Interviewer: The target is a bacterial MepB domain-containing protein: MSPTLERIQTKLYGPSGLILSHYENEKEGRIYEACQFYLNEARIICRTAKITPKKIGQFVTFWNRNSVGVTQPFSYADAFDFYVINVAKGEQLGQFVIPKTVGISKGLIATDSKAGKRGFRVYPPWDCPTSNQAKRTQLWQLNYFIPVAEVVDTELVNALYS

The starting binder is a nanobody of 118 residues: EVQLVESGGGLVQPGGSLTLSCAASGSISDILYMAWYRQAPGKKRELVAGIYFDGWTDYADSVKGRFTISRDNAKNSVYLQMNSLRAEDTAVYYCAVELMDIDLPEHWGQGTLVTVSS

Structure prediction before any mutation:
């Protein structure tokens, strides 16, 4: 388990009564620390986002392979409950907890009518995007953001993972 | 708005080679993924090969070892080198791009026909 996720387990999950189990590293996507696990009964697809040098925000990929061996976004039919994205900048640490239903409505997760996305940007509160499009994206994403600090709002954590 | 221009299709004999090209233009934000799809008559469109902005490549099992995808980020262009062509490679080939921004849709070219026939 990555140092980032170990810190999140200690600071967020433990105090909030969320039990991490069935942890698996994914064979691919190591650059984003790709893994899957359960929190109590919730199935989690987890990544750690990366800062890119030319643009504000952080980048992450979410994909699996189809029957012919090529990448595709996760779909509504795949068995998971949340996209979870760890973000860090310096000493700042946080986590986006995106329910599958929100991922579908925002076009991240594939459906019969929507293609989904193999990767996208996330904007934690310490990033200040300048374009109107990135500002709109940050606005909705922050509804699903948990800061990881010395004192953690366990009611927020349980609300987002419910 | 993003516009895609494909070229390089044509008629070729089995065992032959072709290079497909696609250039993206217009008001482009960062391009995450450039790809070639193909659609044969009566079949669903399928991903053939793709390439991420950082150079990581993605190939359908049926073309591994025969096709090579490459990308020129300065020109926003993607290329598909197709070697050892077979009759089952006959299809219309489409260039597609996926942008990093969530709200921007994927963009598609008009397609270029590849025919592999004696």
């Amino acid at each position: 388990m990555s140092p980032t996720l170990e810190r999140i387990q200690t600071k967020l999950y433990g105090p909030s009564g969320l039990i991490l189990s069935h942890y698996e590293n994914e064979k691919e996507g190591r650059i984003y620390e790709a893994c899957q696990f359960y929190l109590n009964e919730a199935r989690i697809i987890c990544r750690t986002a990366k800062i890119t040098p030319k643009k504000i925000g952080q980048f992450v990929t979410f994909w699996n392979r189809n029957s012919v061996g090529v990448t595709q976004p996760f779909s509504y039919a795949d068995a998971f409950d949340f996209y979870v994205i760890n973000v860090a900048k310096g000493e700042q640490l946080g986590q986006f907890v995106i329910p599958k239903t929100v991922g579908i409505s925002k076009g991240l997760i594939a459906t019969d009518s929507k293609a989904g996305k193999r990767g996208f940007r996330v904007y934690p509160p310490w990033d200040c995007p300048t374009s109107n499009q990135a500002k709109r994206t940050q606005l909705w994403q922050l509804n699903y953001f948990i800061p990881v600090a010395e004192v953690v709002d366990t009611e927020l954590v349980n609300a987002l993972y419910s | 708005e993003v516009q895609l221009v494909e070229s390089g299709g044509g008629l070729v004999q089995p065992g032959g080679s072709l290079t497909l090209s696609c250039a993206a233009s217009g008001s482009i934000s960062d391009i995450l993924y450039m790809a070639w799809y193909r659609q044969a008559p009566g079949k669903k469109r399928e991903l053939v090969a793709g390439i991420y902005f950082d150079g990581w490549t993605d190939y359908a099992d049926s073309v591994k070892g025969r096709f090579t995808i490459s990308r020129d980020n300065a020109k926003n262009s993607v290329y598909l080198q197709m070697n050892s062509l077979r009759a089952e490679d006959t299809a219309v080939y489409y260039c597609a791009v996926e942008l990093m921004d969530i709200d921007l849709p994927e963009h598609w070219g008009q397609g270029t026909l590849v025919t592999v026939s004696s």

Where do they meet?

Designer: The nanobody covers target strand residues, including F59, R65, V70, T71 and R121, and nearby loops bearing K55, W63, K117 and R118. The site mixes positive charges with aromatic surfaces. CDR1 lies by target K55 and F59, CDR2 by W63 and T71, and CDR3 reaches from K117 to Q133 in a helix. Numbering runs sequentially along each chain, without an antibody scheme. All structures and binding effects here are computed predictions, not experimental measurements.

Interviewer: We compare each mutant with the parent sequence, meaning the best design so far. What does D103L in CDR3 do?

Designer: It is predicted to bind far worse. Binder D103 rests against target Q133, and with leucine there the complex has no reliable modelled arrangement. That modest contact does not explain so large an effect.

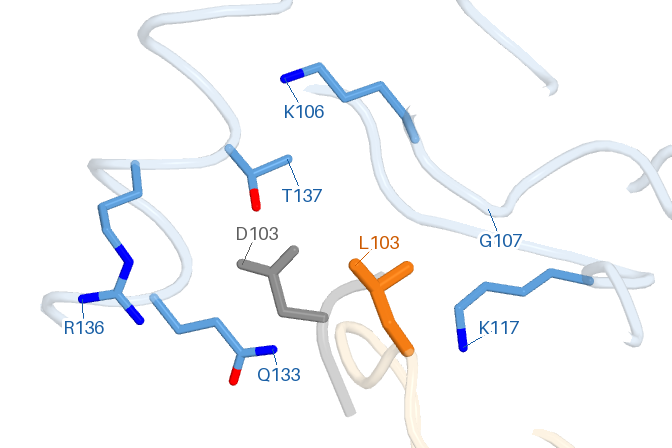
D103L near target K117, Q133 and R136, with the old side chain in gray, the new one in orange and target residues in blue. Here and below, any dashes link polar atoms that lie close in one sampled model; only those that persist from model to model count as bonds in the text.

Interviewer: And D103F, at the same position?

Designer: This too is predicted to weaken binding greatly, leaving the nanobody's placement uncertain. Both an aliphatic and an aromatic replacement fare badly, which suggests that aspartate's charge or small size matters near target Q133. D103 stays.

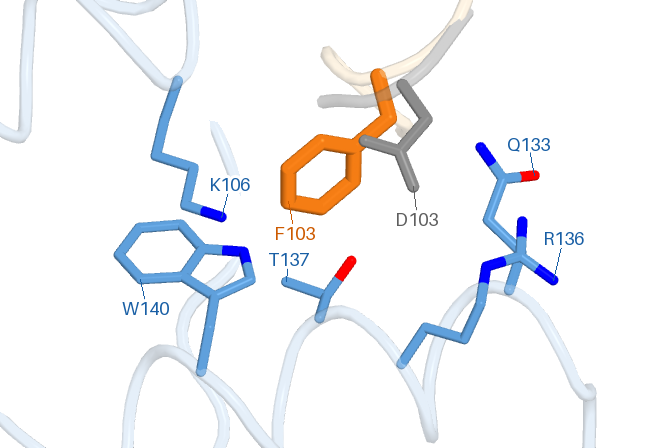
D103F overlaid on the parent's pose, near target Q133, R136 and W140.

Interviewer: What about D58F in CDR2?

Designer: It underperforms badly in silico. Binder D58 forms a salt bridge with target R65, lies against V70 and T71, and hydrogen-bonds to both the backbone and side chain of T71. Phenylalanine can supply none of those polar interactions, which probably explains why no dependable complex emerges.

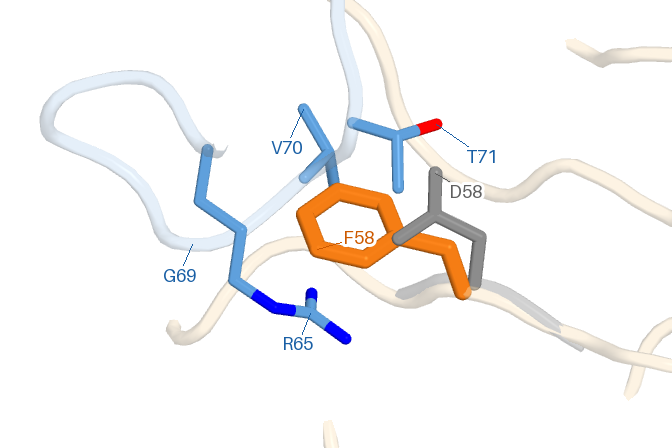
D58F overlaid on the parent's pose, with target R65, V70 and T71.

Interviewer: How does D58Y compare with the parent sequence?

Designer: It is also predicted to bind far worse, with no clear docking position. Tyrosine offers a hydroxyl, but a bulky neutral ring seems a poor substitute for a compact carboxylate between target R65 and T71. The starting design remains the parent.

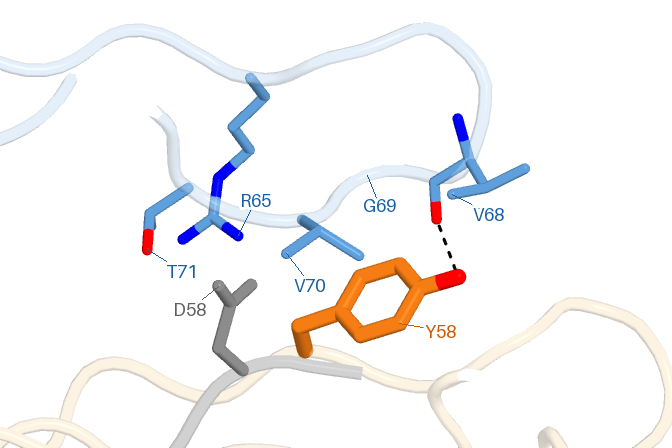
D58Y beside target R65, V70 and T71.

Interviewer: What happens with M100E in CDR3?

Designer: It is predicted to boost binding, and this mutant becomes the parent sequence. Methionine leans on target F59, whereas glutamate forms salt bridges with target K55 and R121. Elsewhere, binder D30 loses its bridge to target R121, and binder L32 and D103 lose their packing against target R118 and Q133, respectively. Placing an acid between two basic residues apparently outweighs those losses.

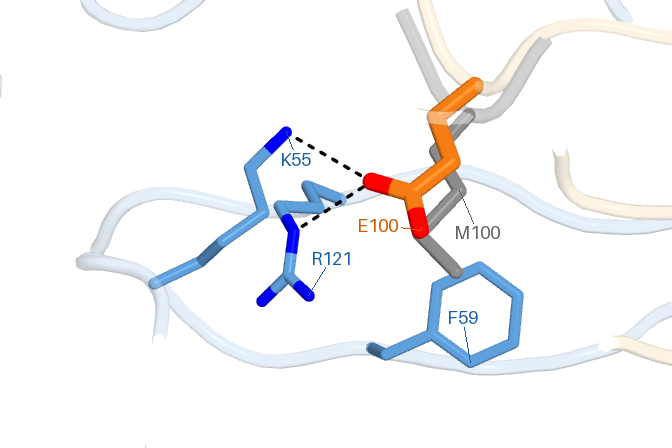
M100E with target K55, F59 and R121.

Interviewer: With E100 in place, what does I102D do?

Designer: It is predicted to diminish binding sharply. In the parent, this CDR3 isoleucine nestles against target L108 and W140, while the mutant cannot be placed with confidence. A charge is probably costly against such hydrophobic neighbours, even on a site rich in bases. I102 is kept.

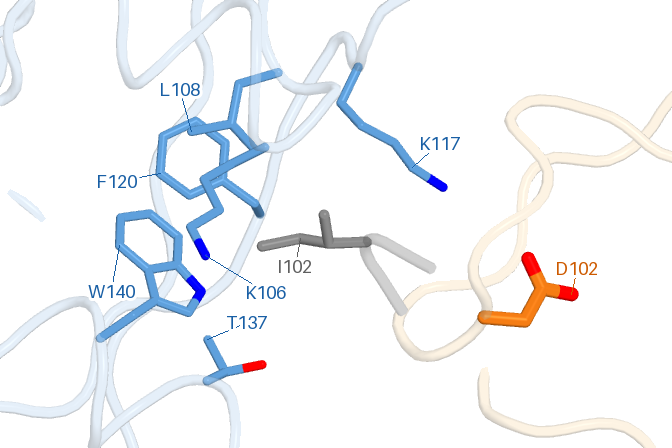
I102D overlaid on the parent's pose, among target L108, F120 and W140.

Interviewer: And Y33Q in CDR1?

Designer: That mutant is predicted to bind worse and is set aside. Binder Y33 lies against target R118, which glutamine only grazes. Aromatic rings make good partners for arginine's flat, charged end, so the missing ring is a likely cause. Binder E100 gains packing against target K55, evidently too little to compensate.

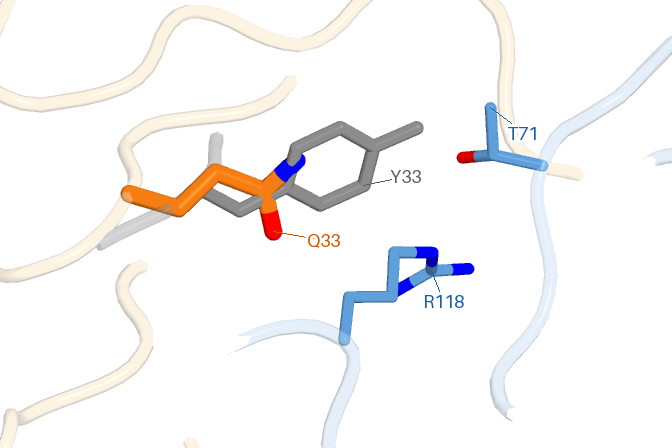
Y33Q beside target T71 and R118.

Interviewer: What about F53Y+I102D, spanning CDR2 and CDR3?

Designer: The pair underperforms severely in silico and yields no trustworthy pose. In the parent, binder F53 contacts target F59, and binder I102 contacts target L108 and W140. Since I102D alone has a similar outcome, it could account for the drop, and we learn little about F53Y. Neither is retained.

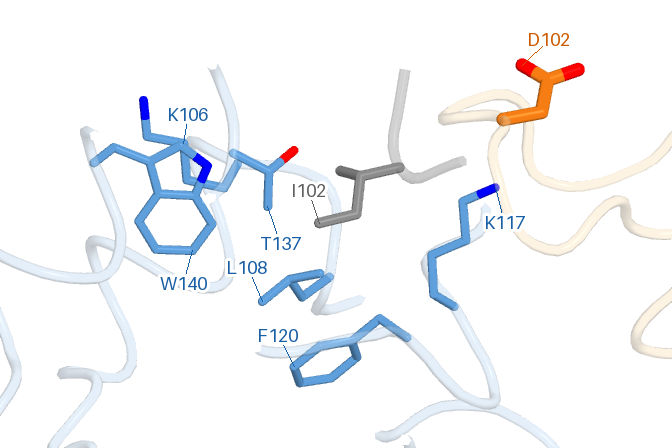
The I102D substitution overlaid on the parent's pose, near target L108, K117 and W140.

Interviewer: How does W56Y+Y59L in CDR2 fare?

Designer: It is predicted to strengthen binding, so both substitutions join M100E in the parent sequence. Binder W56 sits against target W63 and T71. Tyrosine keeps the W63 contact and adds hydrogen bonds to target E28 and R65, while binder Y52 also gains packing against W63. Binder position 59 only brushes target G69 and V70 with either side chain. The contacts change more at 56, but neither substitution appears alone, so the credit belongs to the pair.

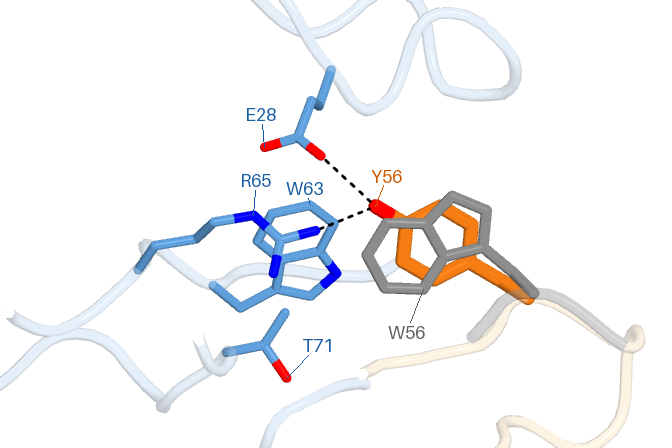
W56Y with target E28, W63, R65 and T71.

Interviewer: What does E98L in CDR3 do?

Designer: It is predicted to bind much worse. Binder E98 lies along target K117 and R118, forming a salt bridge with R118 and a hydrogen bond to its backbone. Leucine's side chain can form neither, a plausible reason why the mutant has no well-defined placement. E98 remains.

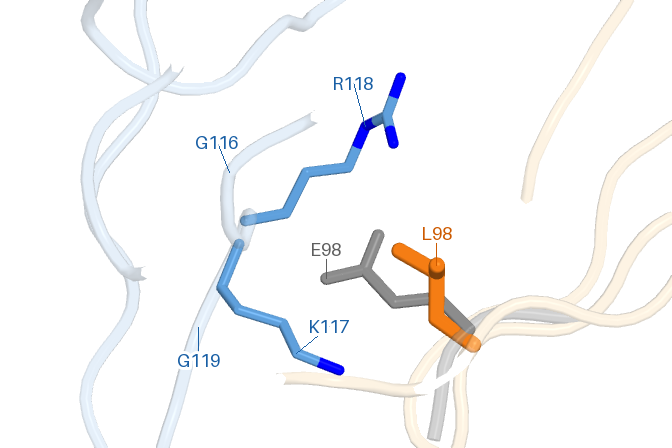
E98L overlaid on the parent's pose, beside target K117, R118 and G119.

Interviewer: And Y33Q+Y56W, which returns tryptophan to position 56?

Designer: Together they are predicted to weaken binding greatly, and both are dropped. Binder Q33 hydrogen-bonds to target R118 in place of the ring packing. Binder W56 contacts target W63 and T71 but lacks tyrosine's hydrogen bonds to E28 and R65. Binder Y52 also loses its packing against target W63 and its hydrogen bond to T71. Y33Q is unfavorable in an earlier parent, and the reversion may add to the cost.

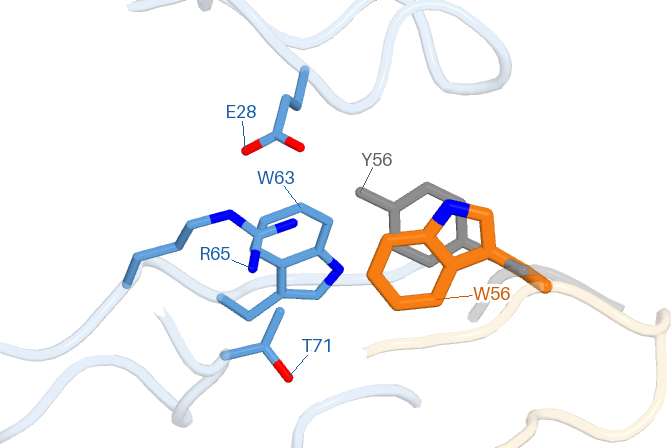
Y56W among target E28, W63, R65 and T71.

Interviewer: What about Y33F?

Designer: It is predicted to bind about as well as the parent sequence, which keeps Y33. Phenylalanine rests against target R118 just as tyrosine does. Taken with Y33Q, this suggests that the ring matters here and the hydroxyl is dispensable.

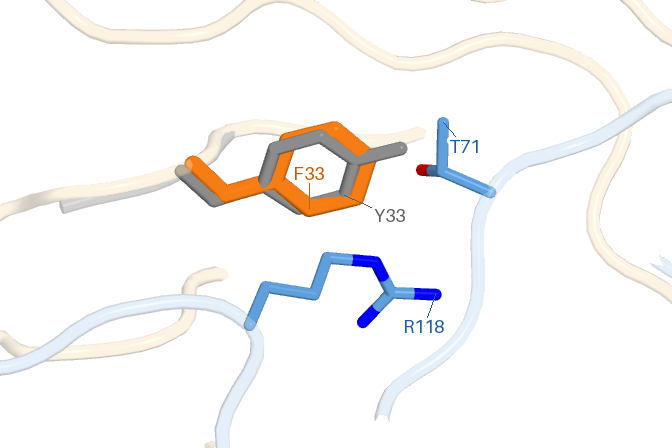
Y33F next to target T71 and R118.

Interviewer: How does D30E+D58N, in CDR1 and CDR2, turn out?

Designer: It underperforms by a wide margin in silico, without a convincing docked arrangement, and is not kept. In the parent, binder D30 pairs with target K55, and binder D58 with target R65 and T71. Glutamate lengthens the first side chain, and asparagine removes the charge from the second. A need for that charge fits D58F and D58Y, but D30E could also contribute.

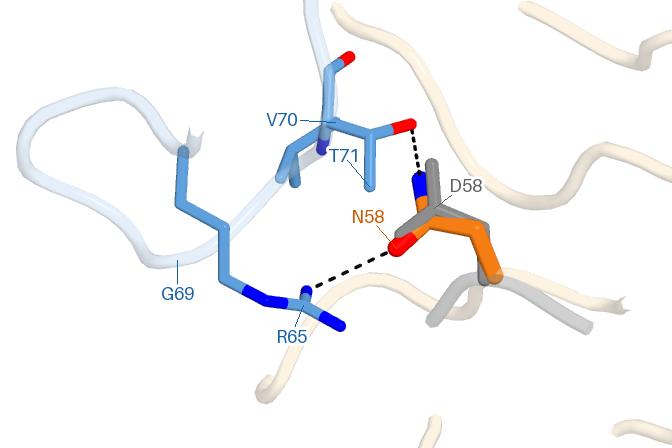
D58N with target R65, V70 and T71.

Interviewer: And L104M in CDR3?

Designer: Predicted binding is essentially unchanged, so L104 stays. Both residues hydrogen-bond to target K117 through their own backbone, an interaction that exchanging similar hydrophobic side chains need not disturb.

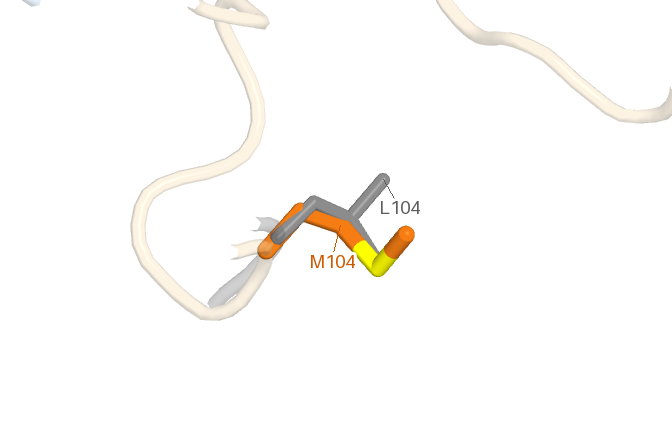
L104M, with no target residue close enough to be drawn.

Interviewer: What does Y52T in CDR2 do?

Designer: It is predicted to bind far better and becomes the parent sequence. Tyrosine contacts target T61, W63 and R118 and hydrogen-bonds to T71, whereas threonine simply sits against T71. Elsewhere, binder D30 regains its salt bridge with target R121, binder L32 meets target K117, and binder D54 meets target Y32. Binder Y56 loses its hydrogen bonds to target E28 and R65, and binder D61 its backbone bond to target V68. The smaller residue may let the whole nanobody settle more comfortably, though the contacts alone do not explain the size of the gain.

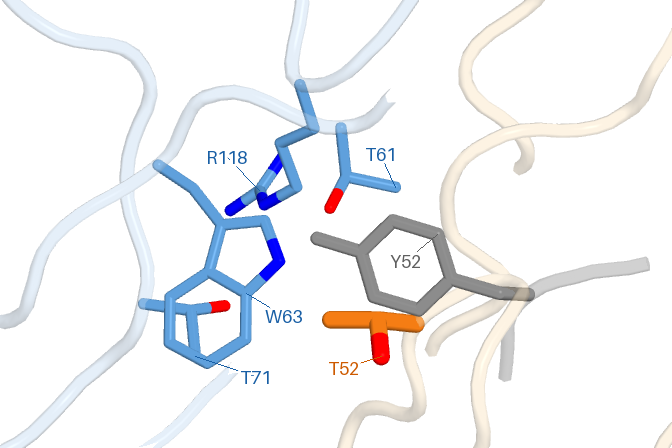
Y52T among target T61, W63, T71 and R118.

Interviewer: What about D54S in the same loop?

Designer: It is predicted to diminish binding steeply, so D54 is retained. The aspartate lies against target Y32, and with serine the pose becomes uncertain. That contact hardly accounts for the loss, although aspartate might also help shape the CDR2 turn.

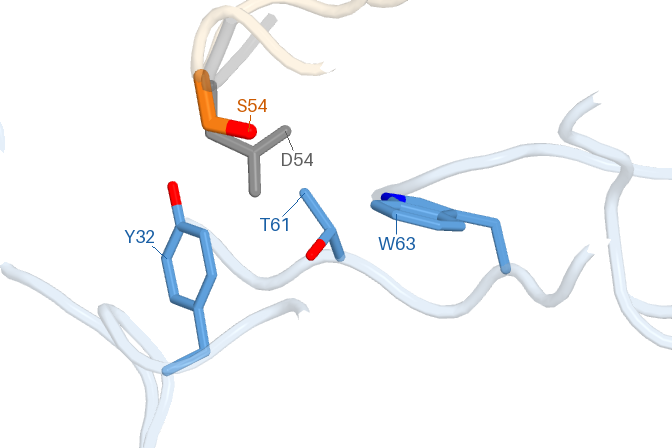
D54S overlaid on the parent's pose, near target Y32, T61 and W63.

Interviewer: Which design ranks highest overall?

Designer: The mutant carrying Y52T+W56Y+Y59L+M100E, which far outperforms the start in silico and has a confidently modelled interface. Its sequence is: EVQLVESGGGLVQPGGSLTLSCAASGSISDILYMAWYRQAPGKKRELVAGITFDGYTDLADSVKGRFTISRDNAKNSVYLQMNSLRAEDTAVYYCAVELEDIDLPEHWGQGTLVTVSS

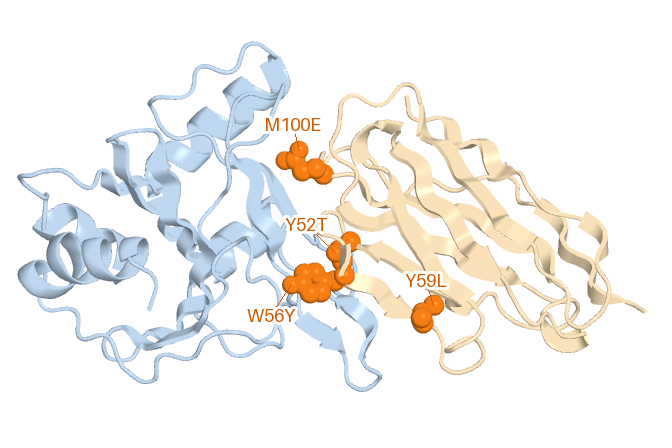
The whole final complex, with the target in pale blue, the binder in pale orange and side chains that differ from the start as orange spheres.

Interviewer: What does this target want from a binder?

Designer: The predictions favor well-placed acids facing its basic residues: binder D58 at target R65 and T71, binder E98 at target R118, and binder D30 at target K55 and R121, though D30 is never changed alone. Glutamate is also preferred to methionine at binder position 100. In the final complex it contacts target F120 and hydrogen-bonds to the backbone of R121, so its earlier salt bridges are not a fixed feature.

They also favor an aromatic ring at binder position 33 against target R118, and hydrophobic isoleucine at 102, which ends up against target G107 and K117. In CDR2, compact threonine is preferred to tyrosine at 52. Y56 and L59 are favored as a pair, with Y56 finally resting against target W63 and hydrogen-bonding to the backbone of target G29.

On the binder, the predictions argue against aromatic residues at 58, leucine at 98, aspartate at 102 and glutamine at 33. They also favor keeping D54 and D103, whose sparse contacts give little warning of how much predicted binding falls with the replacements tried.